Designing a minibinder against an Actinomycetota cupin

This site on a cupin from Actinomycetota posed a mixed chemical problem. Its strands and a neighboring helix set nonpolar side chains among amides, hydroxyls and exposed backbone. A binder had to cover the greasy surface without leaving polar groups stripped of water and unpaired.

Target sequence: MTITSAEGTEAIHKAADDLPWAEMGGGNKLRLLQVNEREGLWIIENIFMAGFAVQQHRHTGPVWGYTVSGAWKYKEYDYVNRAGSFLYEPAGSIHTLTCIEDNTQVWFHMYGCNLNLDDSGNITSVSDGAGTLQAYLAMCEAQGLGVPNVIIN

Starting minibinder, 93 residues: MANDEFRELFQRMVSSGKLKFMGFLVAPSMVDAIEDYLDNGPDSDDESIAPLTAADLEVLIIWVEVSLDRFGDNPVKQELLAGLKDLKAEVER

The predicted pose of the binder on its target:
């Protein structure tokens, strides 16, 4: 049971099963790979089930998305993200994620935070690395998964 | 908390997008399960809706708790949290 502190210059490796998948409900899952609060960095992976949606939000920093498997898209665009797809979301981008295939796995590399918006465009909440880490640790404890070995800098 | 008060609060939070404070982590199937439980109790016979579980409620509770810790006291979220905890205790019986 450890949190991995990234203070040195050596590469840090995580095997495929070194970080548990916390259940988010409906078969959807989350794991958190790395947080650096000073830089506003957070790297997560999700497993989404078909029909899952992430409602509208604005990113304050850039986001890179890499699709490991399955299929998902932004409601606003024609393209579909599938295995091998690379997605770049500029700072300030606003979009709505929807998942097309069961067990879609996506890697998100993010800076800053997500400003979650109501239908009038008002900010109703903020999602960031620190809050996600807090929730991930609590979910892992509640689900009997132990203390996840997240890279913290 | 009475079921009618909690139902109105929960439905208001869903319809207003206030559960978005959790980054869209509430699956539609969980919302359906909660609403079915509130309407029909533990013995609902609607086969299209998965039964509500204590594990599902714990996920919601965690995200509401994280939101309260990070963004400060909010009477509406405190009321939602208390209702979710009561519902979880009821489901565990």
């Amino acid at each position: 049971m450890t949190i991995t502190s990234a203070e040195g210059t050596e590469a840090i490796h995580k095997a495929a099963d070194d970080l548990p998948w916390a259940e988010m409900g409906g078969g959807n899952k989350l794991r958190l790979l790395q947080v650096n609060e000073r830089e506003g960095l957070w790297i997560i992976e999700n497993i989404f089930m078909a029909g899952f949606a992430v409602q509208q939000h604005r990113h304050t920093g850039p986001v890179w998305g890499y699709t490991v498997s399955g299929a998902w898209k932004y409601k606003e665009y024609d393209y579909v993200n599938r295995a091998g797809s690379f997605l770049y979301e500029p700072a300030g981008s606003i979009h709505t994620l929807t998942c097309i295939e069961d067990n879609t796995q996506v890697w998100f590399h993010m800076y800053g935070c997500n400003l979650n918006l109501d239908d009038s465009g008002n900010i109703t909440s903020v999602s960031d690395g620190a809050g996600t880490l807090q929730a991930y640790l609590a979910m892992c404890e509640a689900q009997g998964l132990g203390v996840p070995n997240v890279i913290i800098n | 908390m009475a079921n009618d008060e909690f139902r109105e609060l929960f439905q208001r939070m869903v319809s207003s997008g206030k559960l978005k404070f959790m980054g869209f982590l509430v699956a539609p199937s969980m919302v359906d399960a909660i609403e079915d439980y509130l309407d029909n109790g533990p013995d609902s016979d609607d086969e299209s809706i998965a039964p509500l579980t204590a594990a599902d409620l714990e996920v919601l509770i965690i995200w509401v708790e994280v939101s309260l810790d990070r963004f400060g006291d909010n009477p509406v979220k405190q009321e939602l949290l208390a209702g979710l905890k009561d519902l979880k205790a009821e489901v565990e019986r």

All structures and outcomes here were computed rather than measured, so every effect on binding is a prediction. Each mutant was made from, and compared with, the best design up to that point, called the reference. Residues belong to the binder unless marked as the target's.

1. F71→S left the binder about as sticky toward the target in the prediction. F71, on helix 3, had rested against target V126, whereas serine found no steady partner. That nonpolar contact apparently contributed little. The starting design remained the reference.

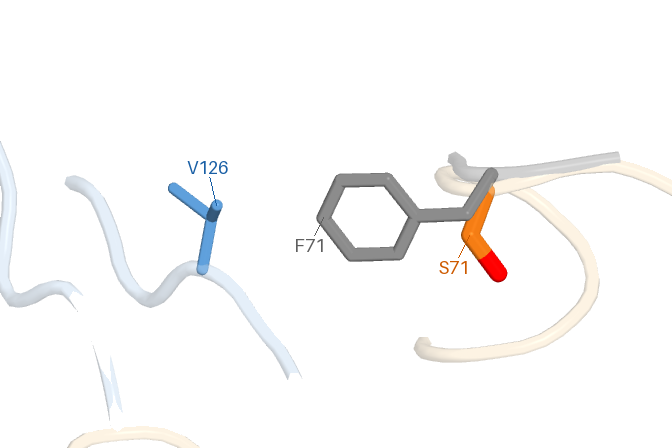
F71→S beside target V126, with the old side chain gray, the new one orange and target residues blue. These views use one predicted model apiece and draw its polar contacts as dashes; the discussion ignores those that don't recur across predictions.

2. With F71→Y, the binder was predicted to bind more tightly. Tyrosine traded the contact with target V126 for packing and a hydrogen bond with target D128. Elsewhere, R70 gained a salt bridge to target E37 and L25 met target F52, while K20 lost its hydrogen bond to target Q55. The ring plausibly placed a hydroxyl where serine could not reach. This mutant became the reference.

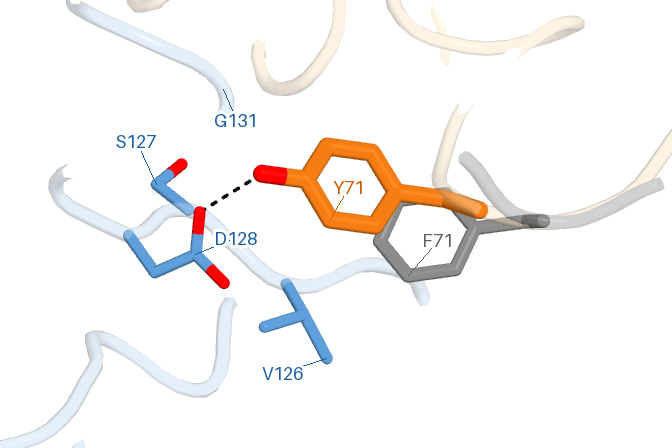
F71→Y with target V126, S127, D128 and G131.

3. G17→P destabilized the modeled complex. The loop glycine had only grazed target Q55 and T124. Proline packed against target D118, but the contacts of L25 with target F52 and W63 with target T132 disappeared, as did the packing of Y71 on target D128. Proline restricts the backbone and may have disturbed the loop's fit. It was not kept.

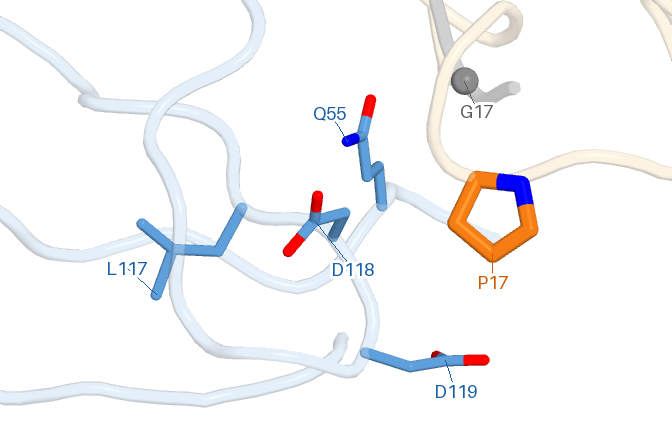
G17→P near target Q55, L117, D118 and D119.

4. With L25→Y/D56→E/I62→W, the predicted hold on the target loosened greatly. Loop residue L25 had lain against target F52 and V54. On helix 3, D56 had hardly reached the target, while I62 had fitted against target A135, A138 and M139. The mutant could not be placed reliably, so crowding by the new rings was only a possible cause. The reference stood.

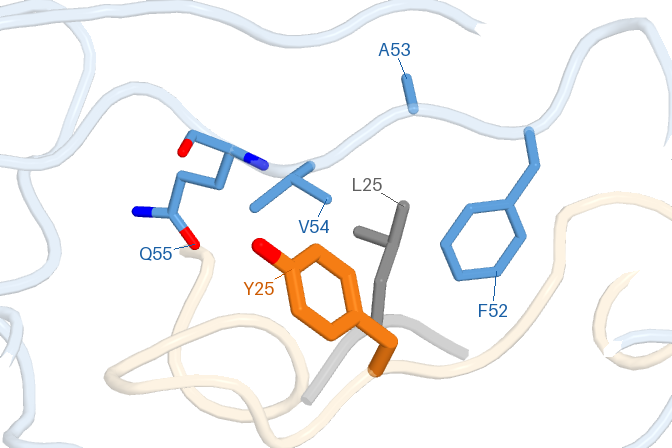
L25→Y, laid onto the reference pose, with target F52, A53, V54 and Q55.

5. Following I62→F/W63→F/R70→H, predicted affinity decreased sharply. I62 and W63 had covered the target helix around A135 and M139, and R70 had paired with target E37. Histidine, shorter and mostly neutral, would be a poor substitute in that salt bridge, but no dependable pose emerged to show which change mattered. The mutant was dropped.

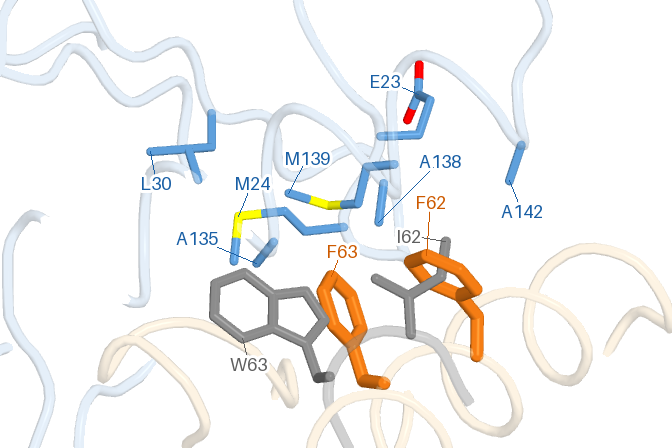
W63→F and I62→F among target M24, A135, A138 and M139.

6. When K18→R/K20→L/A27→M was tried, modeled binding dropped. R18 packed against target T124, which lysine had only brushed. L20 kept the contact with target Q55 and added target N116, and M27 reached target M24, N28 and F52, where alanine had made little contact. Although M30 left target G25, these changes were mostly gains and did not explain the result. The reference was retained.

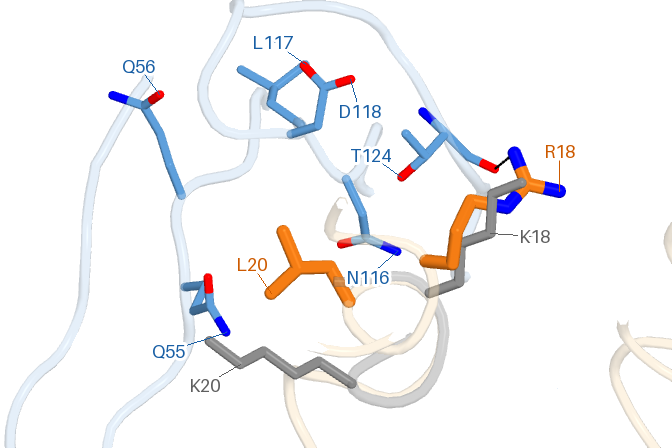
K20→L and K18→R near target Q55, N116 and T124.

7. G17→M/F21→S/A27→Q rendered the binder far less sticky in the prediction. Of these loop residues, only F21 had packed appreciably, against target S125. Losing its ring, or the flexibility of glycine, may have hurt, but the mutant's placement was too uncertain to tell. None of the substitutions was carried forward.

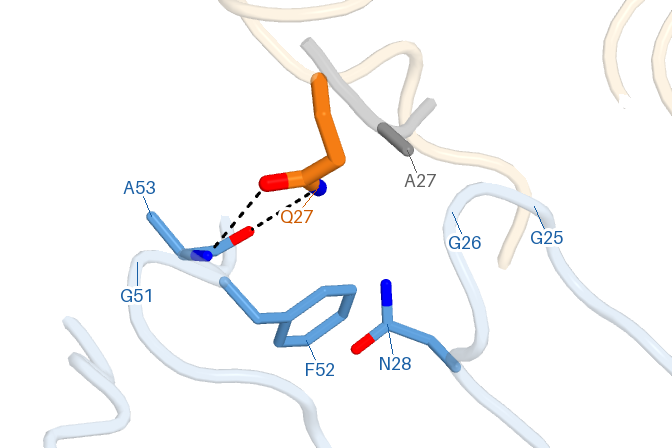
A27→Q near target G25, G26, N28 and F52.

8. Once F21→I/F24→Y/V66→F was introduced, the binder was expected to bind more tightly, and its pose shifted. F24 had packed against target V54. Y24 also met target M24, L30 and F52 and hydrogen-bonded to target N46. Tyrosine seemed well suited to this nonpolar patch containing an amide, though no substitution was tested alone. Position 21 moved from target S125 to A135, and F66 retained target Q134 and A135 but not G131. This mutant became the reference.

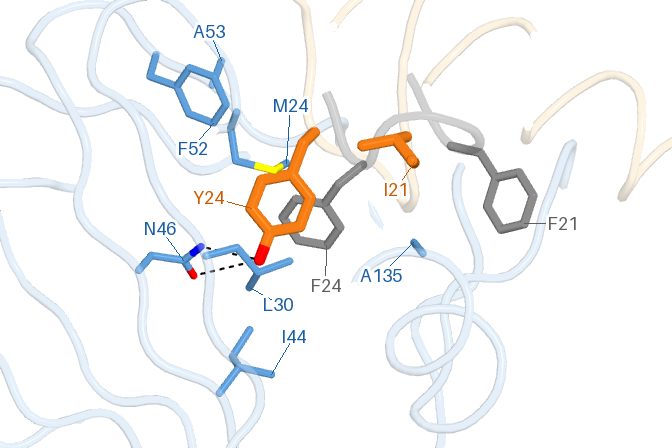
F24→Y and F21→I with target M24, L30, N46, F52 and A135.

9. K20→Q/Y24→A/F66→Y strongly destabilized the predicted complex. A24 still touched target F52 and V54 but lost target M24, L30 and N46. Q20 kept the hydrogen bond to target Q55 but not to S125, and Y66 packed much as F66 had. M22 also lost its backbone hydrogen bond to target S127. Removal of the Y24 ring seemed the likeliest cause, although it was not isolated. The reference stayed.

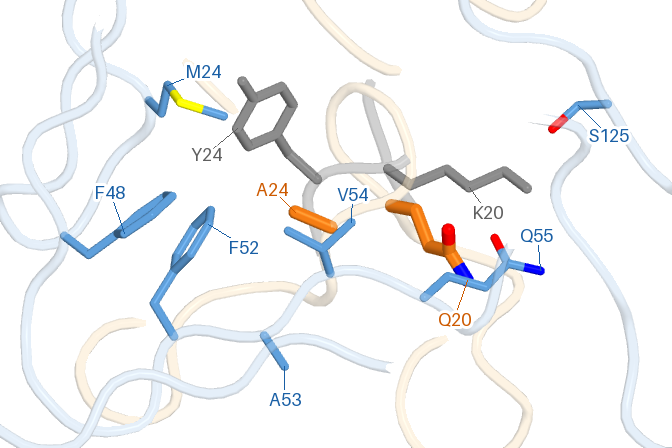
Y24→A and K20→Q with target M24, F52, V54, Q55 and S125.

10. With M22→H/Y24→I/M30→L, the computed hold weakened severely. M22 had lain along target S127, G131 and T132, Y24 had bonded to target N46, and M30, on helix 2, had covered target G25 and G26. Isoleucine could not supply tyrosine's hydrogen bond, but without a trustworthy pose the cause remained open. The mutant was set aside.

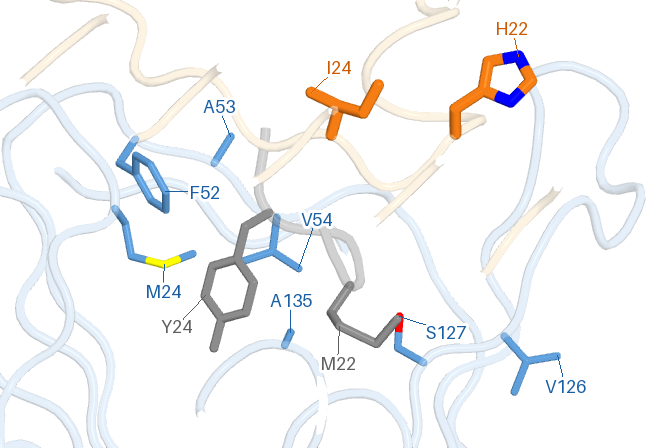
Y24→I and M22→H, laid onto the reference pose, near target M24, F52, V54 and S127.

11. Predicted affinity increased following R12→E/K20→Q/F66→L. Position 12, on helix 1, had no steady target contact before or after, and Q20 gave up lysine's hydrogen bonds to target Q55 and S125. L66 added target A138 to Q134 and A135, while G23 gained a backbone hydrogen bond to target S127. Leucine may have fitted the alanine-lined helix better, though the shift toward negative charge could also have mattered. All three substitutions entered the reference.

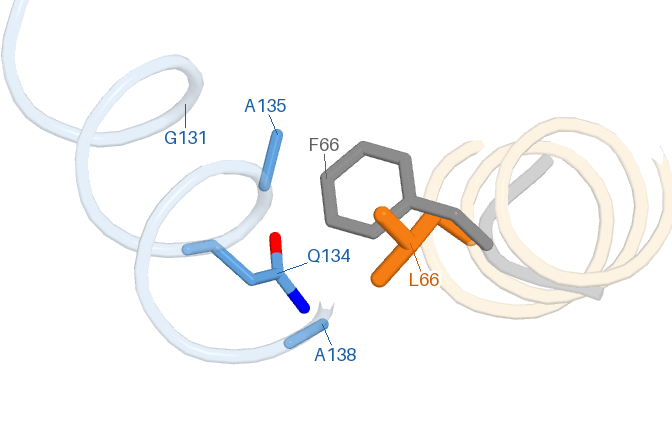
F66→L against target G131, Q134, A135 and A138.

12. When M22→F/L25→F/A27→P was tried, modeled binding fell steeply. F22 left methionine's site at target S127, G131 and T132 for target M24, L30 and A135, and positions 22 and 23 both lost their backbone hydrogen bonds to target S127. F25 and P27 preserved their predecessors' contacts, which suggested that the trouble lay at position 22. The reference was unchanged.

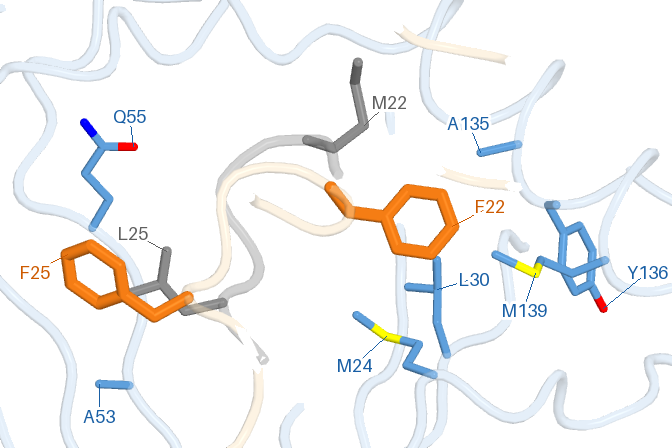
M22→F and L25→F with target M24, L30, A53, Q55 and A135.

13. L25→S/D56→E/D69→Q made the binder no more or less sticky, as far as the prediction could tell. S25 lost leucine's packing against target A53 and Q55 but kept the backbone pairing with target A53. From previously marginal positions, E56 hydrogen-bonded to the backbone of target G26, and Q69 to target Q134. Either gains offset losses or these side chains mattered little. The reference stood.

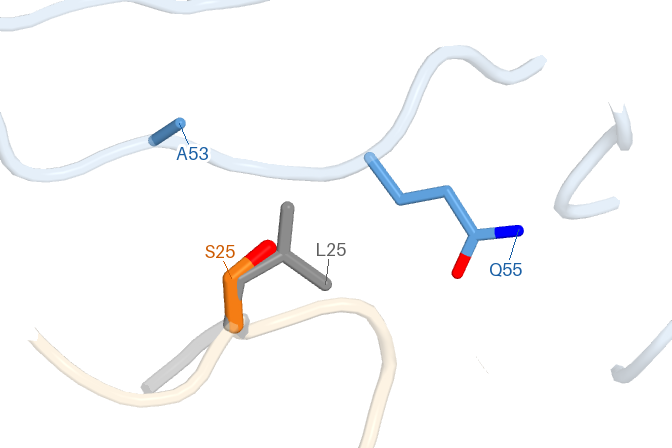
L25→S beside target A53 and Q55.

14. With M22→A/Y24→H/E58→N, the binder was predicted to bind much more loosely. A22 retained only target T132. H24 still hydrogen-bonded to target N46 but no longer reached target F48 or V54, and position 58 merely skimmed target A142 in both designs. The smaller loop side chains probably buried too little surface. The mutant was discarded.

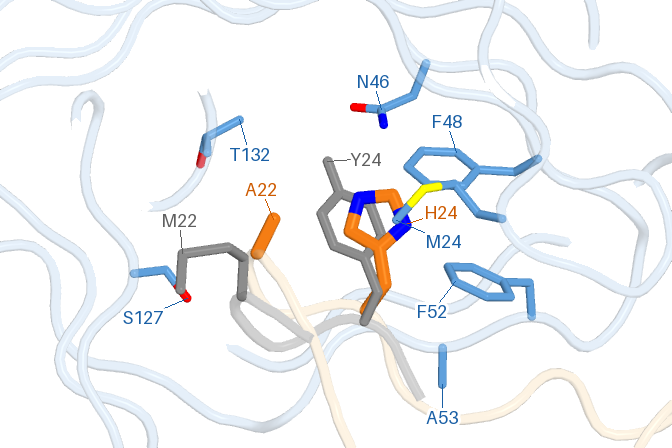
Y24→H and M22→A with target N46, F48, F52, S127 and T132.

15. Y24→F/A27→E/W63→Q greatly destabilized the modeled complex. F24 kept most of tyrosine's packing but lost target F48 and the hydrogen bond to target N46. E27 set a charge against target F52, where alanine had sat, and Q63 lost tryptophan's contact with target M24. The backbone pairing of L25 with target A53 also broke. Any of these changes could have contributed, and the reference was kept.

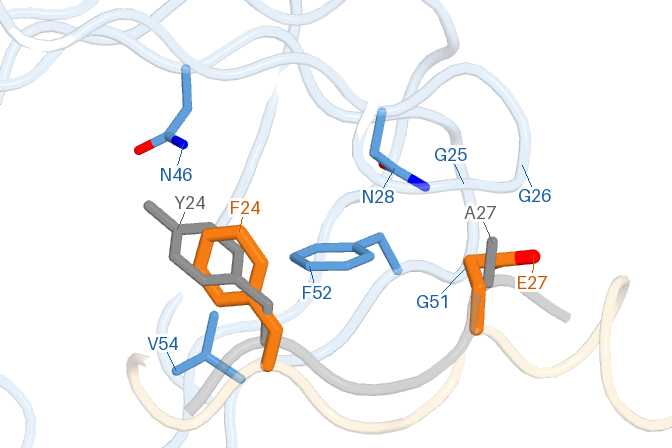
Y24→F and A27→E near target N28, N46, F52 and V54.

The best design overall was mutant 11, predicted to bind far better than the starting design. It carried R12→E/K20→Q/F21→I/F24→Y/V66→L/F71→Y.

Final sequence: MANDEFRELFQEMVSSGKLQIMGYLVAPSMVDAIEDYLDNGPDSDDESIAPLTAADLEVLIIWVELSLDRYGDNPVKQELLAGLKDLKAEVER

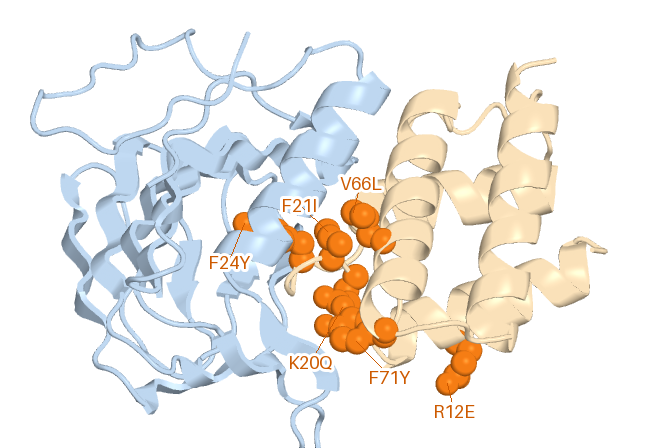
The whole final complex, with the target pale blue, the binder pale orange and side chains that differ from the start as orange spheres.

The predictions favored a binder loop fastened by backbone hydrogen bonds: M22 and G23 to target S127, G23 to target Q55, and L25 to target A53. At position 24 they favored tyrosine, with its ring among target M24, F48, F52 and V54 and a hydrogen bond to target N46. Flexible methionine suited position 22, with isoleucine at 21 and a small alanine at 27, while position 25 tolerated serine in one combination.

On helix 3, the favored design placed nonpolar V59 and W63 against target M24, and aliphatic I62 and L66 against the target helix. Tyrosine at 71 was the only improvement tested alone, although it finally rested on target S125 rather than D128.

The predictions argued against proline at 17. Less certainly, because these substitutions came in groups, they also argued against replacing Y24, M22 or W63, enlarging A27, or putting an aromatic ring at 25 or 62.